The target is a tetrapyrrole biosynthesis glutamyl-tRNA reductase dimerisation domain-containing protein from unclassified Chloroflexota.

Target sequence: MTTGRGSPPRGTRRGPARHERPVIDEAALVAARAGDRLVAEARARSAERWLAYFEPLPDRLRDDELADLRRTALRARSAFGPKDSVRDALPAEVTEPFLAAVDKLLKELARREVGEG

Starting nanobody, numbered sequentially along the chain: ELQLVESGGGLVQAGGSLTVSCAASGDTFGKYDFGWSRQAPGKERELVAEIFPLGGALYADTVKGRFTISRDNAKNTLYLQMNSLKPEDTAMYYCAATKWTRRGTFTHWGQGTQVTVSG

Predicted structure:
């Protein structure tokens, strides 16, 4: 869950600004766990394009500083467009919880107290 | 190896518009995130806009609503349309790219194109 660069607290790792924003940090960790399941499904199905696209995202969601987190969430969200969507390749059981978690994270990042990047 | 070449910079009056372009060659255009960064004299390079392979974009707060990034996959070309230009937009504008598989940073850069906003 953390980046592993030391003895992290119980399964979480946060940048300095993230520990001051627990609602955002929790939303990012939920998205990271849902992303782990999406990556595992892409790997199981040999969906190599989507595996390459999503594989780094769960760790980024765990570890990005607040200033970079919105960029990471938007990149994840862009795979759910009306055409050429990850929904066309992977089952809803992994895509929809991930999308919902990413949308929750983006909503929390857009609140006034956290909207600066 | 991916090569990036910017064009379209120049002198423009405050309030005016300008579009800069970036031609990409030497690798598959669709493998990359692309962006525009800018650097004014004596300042650090700052990200202006980024566009993802699947079409989403983000913008620096200082340019939101005025600048539009786009890509034309048939022409392997990236664009930045700049409207309502201000003197503080004066900078060297760089096209940049990275494969998503790396953390965070652009790995390929063009030579830059100068945009100068007077008035």
């Amino acid at each position: 869950m953390t980046t592993g660069r030391g003895s992290p607290p119980r399964g979480t790792r946060r940048g300095p600004a993230r520990h001051e924003r627990p609602v955002i940090d929790e939303a990012a960790l939920v998205a990271a766990r849902a992303g782990d399941r999406l990556v595992a499904e892409a790997r199981a199905r040999s969906a190599e394009r989507w595996l390459a696209y999503f594989e780094p995202l769960p760790d980024r969601l765990r570890d990005d500083e607040l200033a970079d987190l919105r960029r990471t969430a938007l990149r994840a969200r862009s795979a759910f467009g009306p055409k050429d969507s990850v929904r066309d390749a992977l089952p809803a059981e992994v895509t929809e919880p991930f999308l919902a978690a990413v949308d929750k994270l983006l909503k929390e990042l857009a609140r006034r107290e956290v909207g600066e990047g | 190896e991916l090569q990036l070449v910017e064009s379209g910079g120049g002198l423009v009056q405050a309030g005016g518009s300008l579009t800069v372009s970036c031609a990409a060659s030497g690798d598959t255009f669709g493998k990359y995130d692309f962006g525009w960064s800018r650097q004014a004299p004596g300042k650090e390079r700052e990200l202006v806009a980024e566009i993802f392979p699947l079409g989403g974009a983000l913008y620096a707060d200082t340019v939101k609503g005025r600048f539009t990034i786009s890509r034309d996959n048939a022409k392997n070309t990236l664009y930045l349309q700049m409207n309502s230009l201000k003197p503080e937009d004066t900078a060297m504008y760089y096209c940049a790219a990275t494969k998503w598989t790396r953390r965070g940073t652009f790995t390929h850069w063009g030579q830059g194109t100068q945009v100068t906003v007077s008035g």

Nothing here is measured in an assay: every structure and every effect on binding is a model's prediction.

What happens when R103G removes an arginine side chain from the binder's CDR3?

Result: The swap is predicted to be tolerated, with no gain, so the starting design remains the incumbent, the best so far. R103 lies against target R60 and D63 and forms a salt bridge with D63, whereas glycine only grazes R60. The binder shifts, and its R102 loses a backbone hydrogen bond to target R60. These interactions appear to be dispensable.

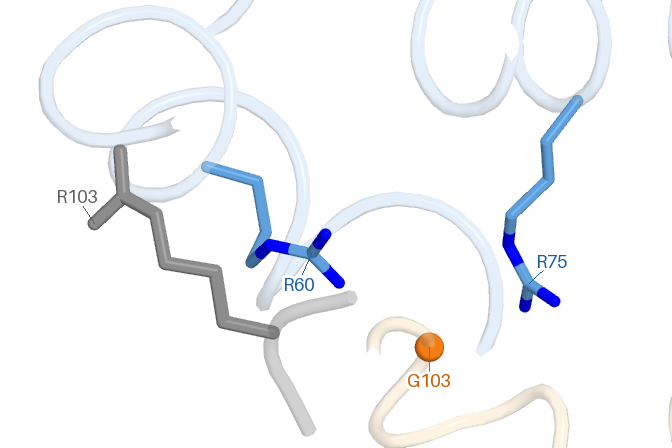
R103G near target R60 and R75, with the old side chain gray, the new residue orange and the target's residues blue. These views use one predicted model apiece and draw its polar contacts as dashes; some don't hold up in repeat predictions, and the text doesn't count them.

How does the binder fare with D33N, which turns a CDR1 acid into an amide?

Result: Predicted affinity is lower, and D33 stays. The aspartate forms a salt bridge with target R75, while the mutant cannot be placed reliably on the target. Asparagine is nearly the same size but neutral, which suggests that the negative charge is what matters.

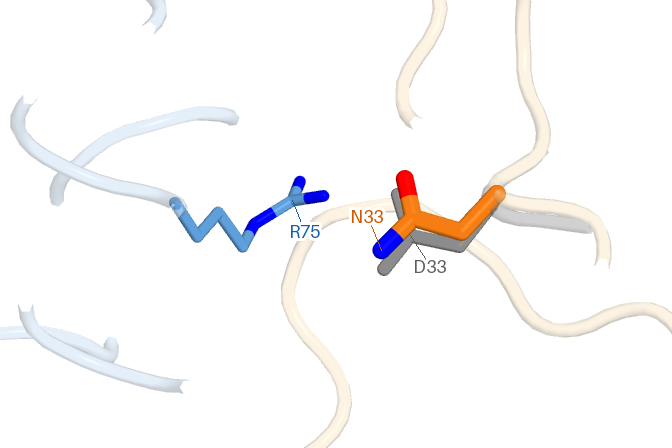
D33N beside target R75, overlaid on the earlier pose.

In CDR2, F52H exchanges one aromatic ring for another. What is the effect?

Result: The mutant scores below the incumbent. F52 rests on target L74 and R75, and with histidine the model finds no convincing binding arrangement. A smaller, more polar ring probably makes a poorer partner for a leucine and the hydrocarbon stretch of an arginine.

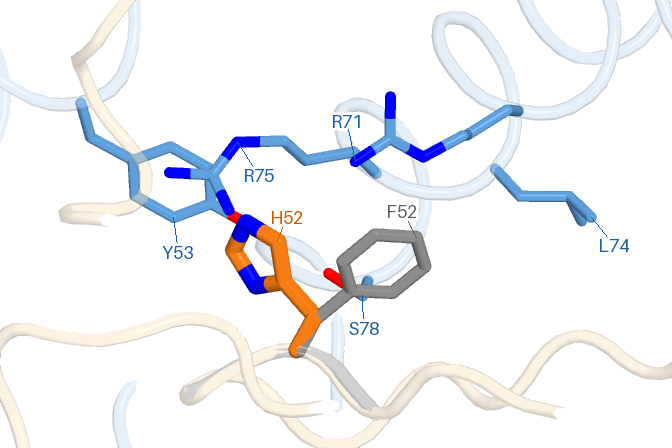
F52H overlaid on the earlier pose, among target R71, L74, R75 and S78.

What does L54W, which puts a large indole ring in CDR2, do to the design?

Result: This swap is predicted to be damaging and is dropped. L54 nestles against target W50, Y53 and A79, a largely hydrophobic patch. The mutant's position on the target is uncertain. Tryptophan suits such a patch chemically, so its bulk is the likelier problem.

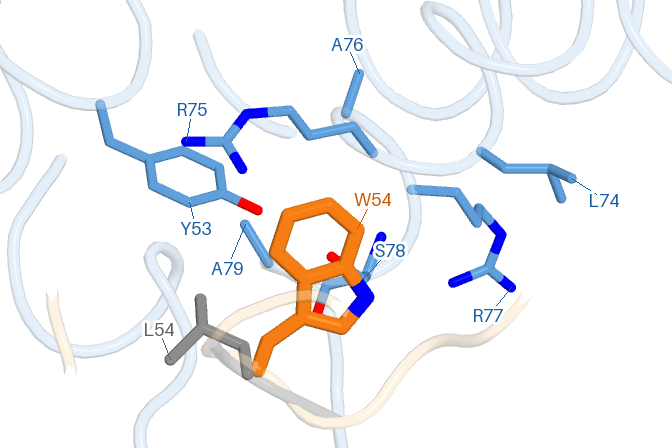
L54W overlaid on the earlier pose, near target Y53, S78 and A79.

How does F52I, an aliphatic replacement for the CDR2 phenylalanine, compare?

Result: By the model, the mutant is less likely to bind, and F52 is kept. No dependable complex emerges to show whether isoleucine reaches the ring's partners, target L74 and R75. Together with F52H, this suggests that the site needs a side chain both broad and nonpolar.

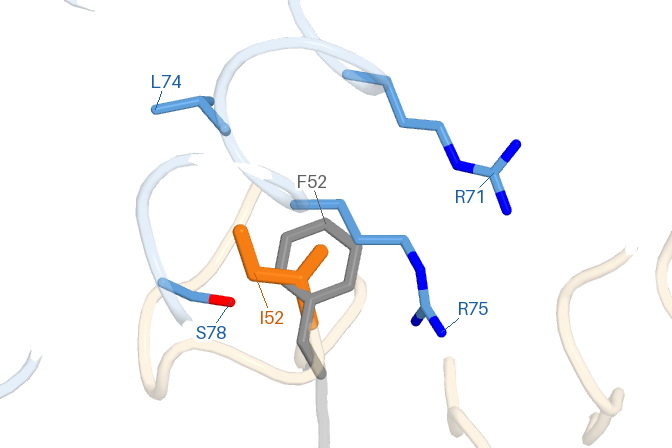
F52I with target R71, L74, R75 and S78, shown in the earlier pose.

G56S adds a small polar side chain to CDR2. What follows?

Result: The mutant has lower predicted affinity and is set aside. G56 only brushes target S78, yet the serine version has no well-defined placement. Glycine may be valuable here because it takes up little room, or because it permits a backbone shape that the loop needs.

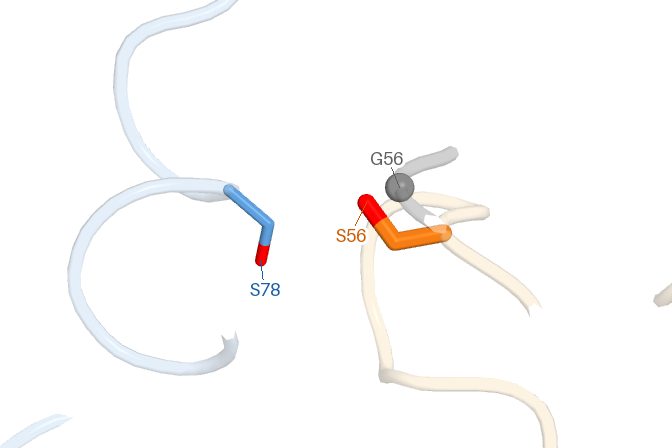
G56S next to target S78.

What comes of pairing L54F in CDR2 with R102G in CDR3?

Result: The double mutant scores about level with the incumbent, and neither swap is adopted. Like leucine, F54 contacts target W50 and Y53, but it trades A79 for R49. Binder position 102 gives up its backbone hydrogen bond and only skims target P56 and R60. This mutant alone cannot distinguish two neutral swaps from two that cancel.

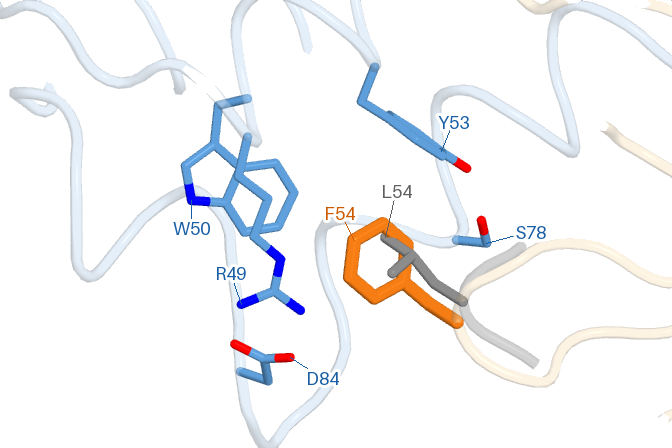
L54F among target R49, W50, Y53 and S78.

W100V replaces the CDR3 tryptophan with a small, branched residue. Where does that leave the design?

Result: It scores below the incumbent, and the swap is discarded. W100 spreads across target Y53, P56, L57, R60 and R75, whereas the valine mutant yields no trustworthy complex. Valine is also hydrophobic, but it is probably too short to span this surface.

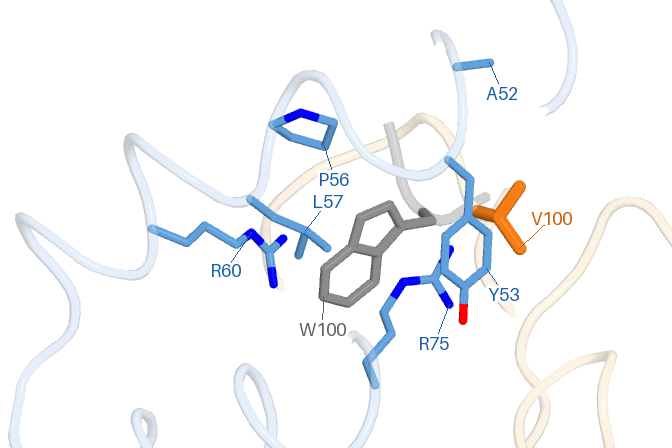
W100V overlaid on the earlier pose, with target Y53, P56, L57, R60 and R75.

What does R102G in CDR3 do by itself?

Result: Predicted affinity is about the same, so the incumbent stands. The binder shifts, but glycine retains the backbone hydrogen bond to target R60, a bond that needs no binder side chain. With R102G neutral alone, L54F is probably close to neutral too.

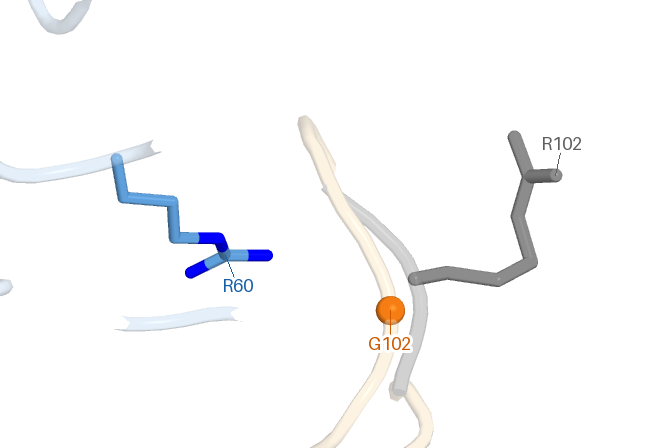
R102G beside target R60.

How does CDR2 respond to G56I, which adds a hydrophobic side chain?

Result: The swap is predicted to be damaging, so G56 remains. Glycine makes only glancing contact with target S78, and the model cannot settle on a placement for the mutant. Since polar serine and nonpolar isoleucine both lose, space or backbone shape seems to matter more than polarity.

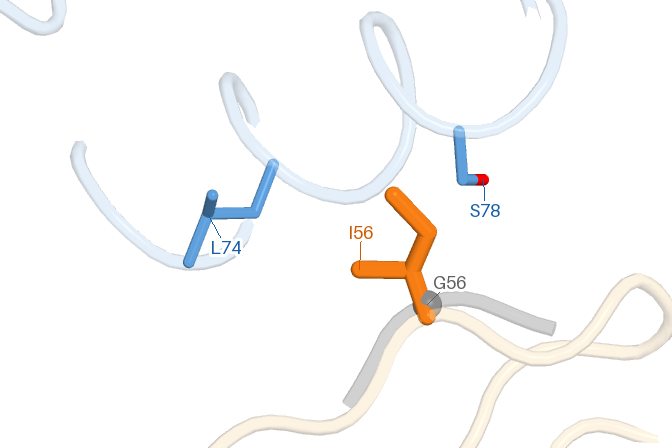
G56I near target L74 and S78, shown in the earlier pose.

L54Y and L58E replace two CDR2 leucines at once. How does this mutant compare?

Result: It is less likely to bind, by the model, and both leucines stay. L54 meets target W50, Y53 and A79, and L58 leans on target R71 and L74; the mutant's contacts are uncertain. Glutamate could in principle pair with R71, but burying its charge, or the tyrosine hydroxyl, may be costly. Either swap could be responsible.

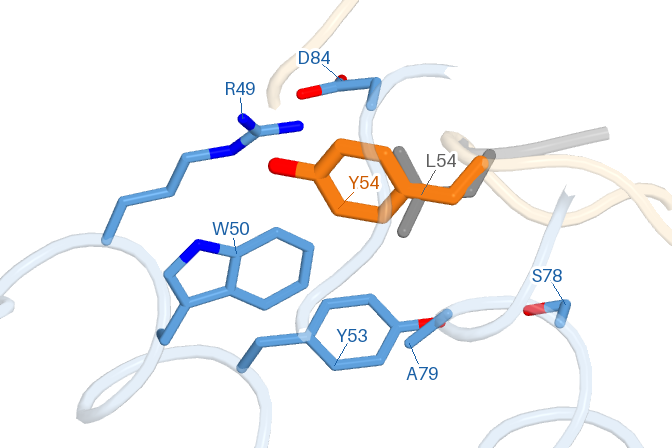
L54Y overlaid on the earlier pose, among target R49, W50, Y53 and A79.

What is the effect of W100F, which gives CDR3 a smaller aromatic ring?

Result: Predicted affinity is higher, and this mutant becomes the incumbent. F100 keeps tryptophan's contacts with target P56, L57, R60 and R75, exchanges Y53 for T72, and adds a backbone hydrogen bond to R60. The binder shifts, and its own P53 now rests on target Y53. A single ring may seat the loop better while still covering a surface too wide for valine.

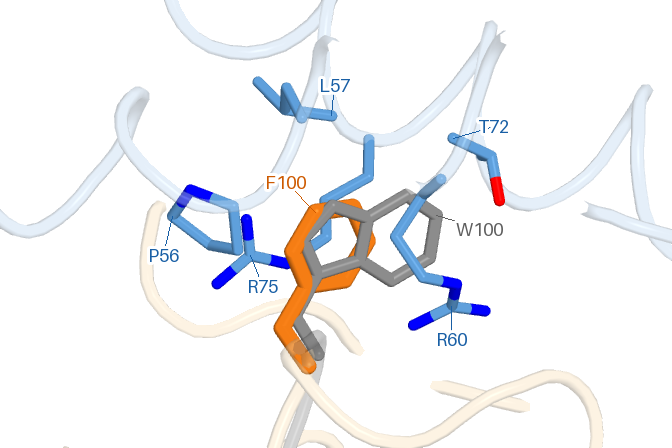
W100F among target P56, L57, R60, T72 and R75.

F106Y adds a hydroxyl to another CDR3 ring. What difference does it make?

Result: The swap is predicted to be tolerated but brings no advantage, and it is not carried forward. F106 has no consistent contact with the target, and although the binder moves, tyrosine only just reaches target R71. That fits a position at the margin of the interface.

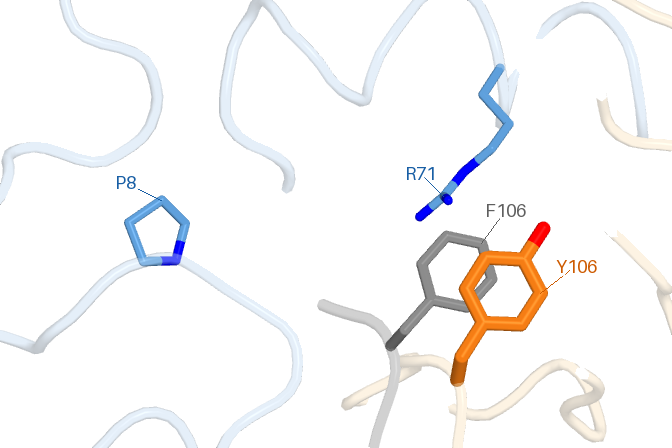
F106Y with target P8 and R71.

What happens when F34M in CDR1 is combined with G104S in CDR3?

Result: The mutant scores above the incumbent, and both swaps are kept. In the previous design G104 only brushes target R60, D68 and R71; serine sits against D68 and hydrogen-bonds to it, with a shift of the binder. Neither residue at position 34 holds a contact with the target. The new bond is a plausible cause, but an internal effect of M34 cannot be excluded.

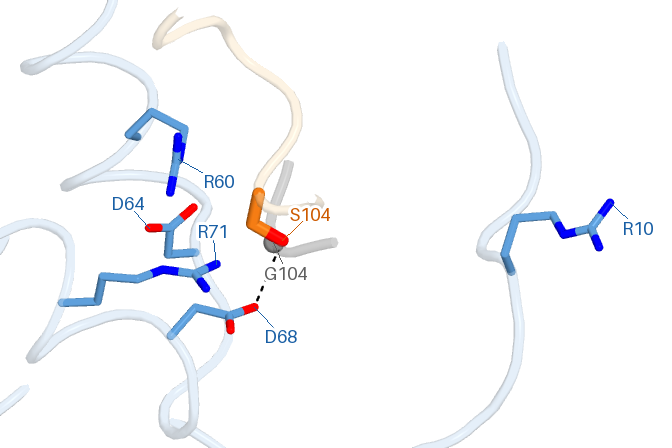
G104S near target R60, D68 and R71.

L54I moves the branch point of a CDR2 side chain without changing its size. How does it fare?

Result: Predicted affinity is lower, so leucine is retained. Both side chains touch target W50, Y53 and A79, and these contacts do not explain the drop. Nearby, binder F52 loses its contact with target R71, a hint that branching next to the backbone disturbs the loop's fit.

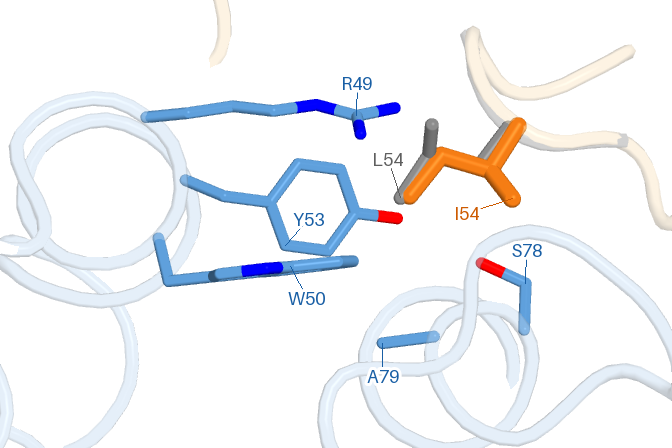
L54I among target W50, Y53 and A79.

In CDR2, F52G removes one side chain while G55L adds another. What is the outcome?

Result: The mutant scores far below the incumbent and is dropped. F52 covers target R71, L74 and R75, and G55 just grazes target S78; no credible complex is found for the mutant. Losing the ring is probably costly, given F52H and F52I, but leucine may also crowd the target helix, and the two effects cannot be separated.

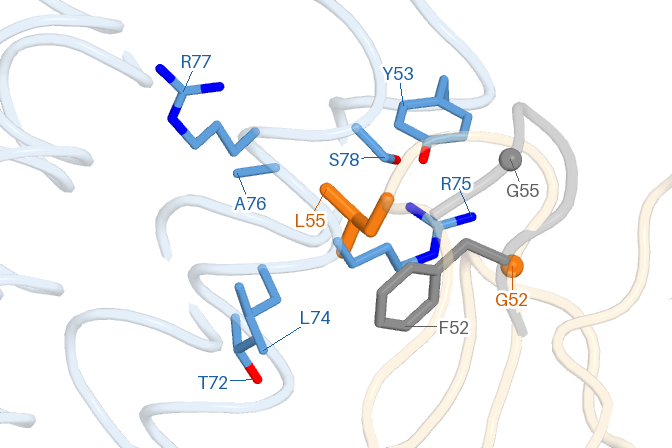
F52G and G55L overlaid on the earlier pose, near target L74, R75 and S78.

What do F52M in CDR2 and S104D in CDR3 do together?

Result: By the model, this mutant is far less likely to bind, and neither swap is kept. It has no reliable placement, whereas the incumbent sets F52 against target R71, L74 and R75 and hydrogen-bonds S104 to target D68. Methionine lacks the flat ring, and aspartate would bring a negative charge close to that of D68. Either or both may account for the loss.

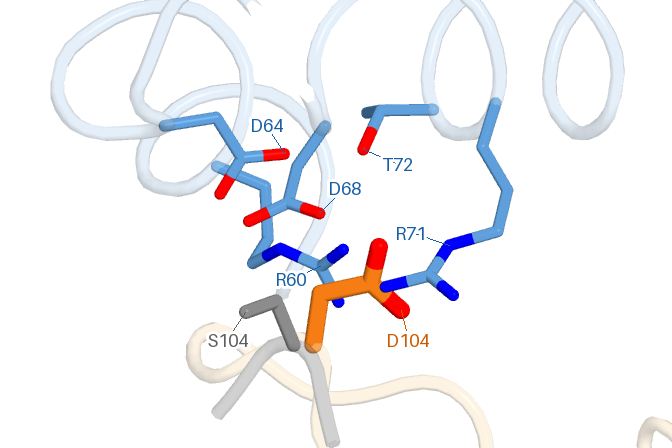
S104D with target R60, D64, D68 and R71, shown in the earlier pose.

T98M puts a longer, nonpolar side chain near the base of CDR3. What follows?

Result: The swap is predicted to be advantageous and joins the incumbent. Neither threonine nor methionine makes a lasting contact with the target, so the interface offers no direct explanation. Methionine might support the loop by packing within the nanobody.

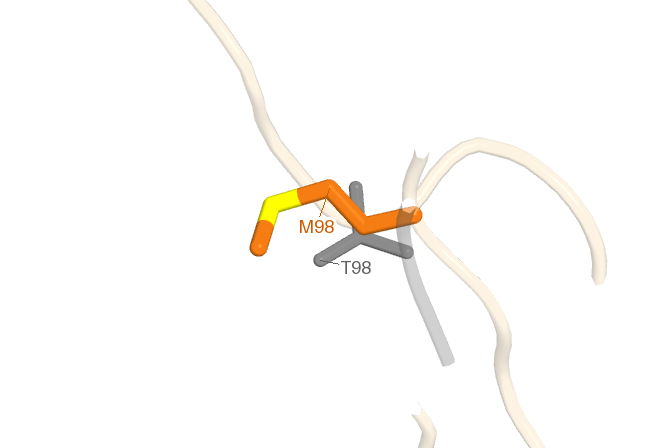
T98M, with no target residue close enough to be drawn.

How does the design respond to K31T in CDR1 together with F106K in CDR3?

Result: The mutant has higher predicted affinity and takes over as the incumbent. Position 31 has no stable target contact before or after, and K106 loses the faint touch that F106 makes with target R5. The gains lie elsewhere: binder F100 regains contact with target T72, R102 meets target E55, and S104 makes a backbone hydrogen bond to target R60. The effect looks indirect, and neither swap can be credited alone.

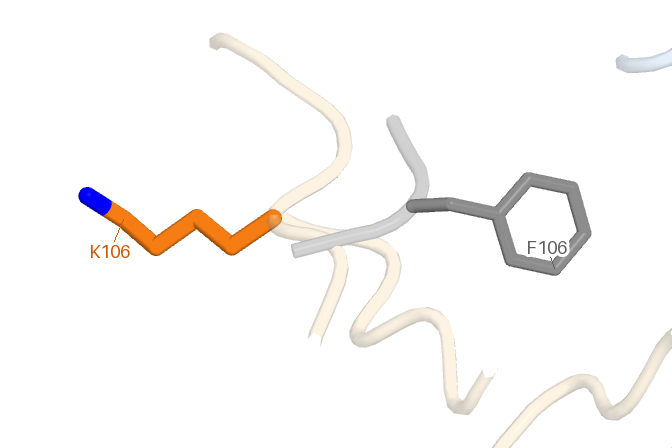
F106K, with no target residue near enough to appear.

This mutant is the best overall. It carries K31T, F34M, T98M, W100F, G104S and F106K, scores far above the starting design, and has a confidently predicted interface.

Final sequence: ELQLVESGGGLVQAGGSLTVSCAASGDTFGTYDMGWSRQAPGKERELVAEIFPLGGALYADTVKGRFTISRDNAKNTLYLQMNSLKPEDTAMYYCAAMKFTRRSTKTHWGQGTQVTVSG

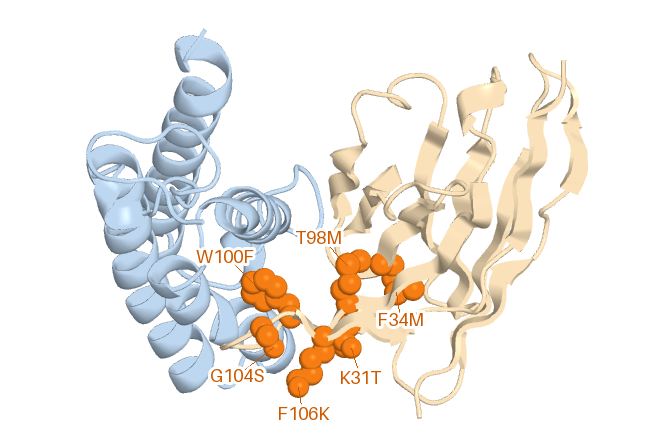
The whole final complex, with the target pale blue, the binder pale orange and the side chains that differ from the start as orange spheres.

The predictions favor a binder that meets this helical, arginine-rich surface with acids and closely fitted nonpolar side chains. Binder D33 forms a salt bridge with target R75 and appears to need its charge; E50, never varied, pairs with target R71. Position 52 prefers phenylalanine against target L74 and R75. Position 100 also does best with phenylalanine, which covers target P56, L57, R60, T72 and R75 and ranks above tryptophan and valine. Leucine suits position 54, against target W50, Y53 and A79, with phenylalanine probably tolerated, and position 56 favors glycine.

Around this core, binder T101, S104 and T105 hydrogen-bond to target R60. Binder R102 forms salt bridges with target E55 and D59 in the final complex, although its side chain is dispensable in the starting design. Away from the contact surface, the model favors methionine at 98, while F34M with G104S and K31T with F106K are supported only as pairs.

The predictions argue against neutralizing binder D33, replacing the F52 ring, shrinking position 100 to valine, putting tryptophan or isoleucine at 54, and adding a side chain at 56. Tyrosine at 54, leucine at 55 and acids at 58 or 104 are also suspect, though each appears only in a double mutant.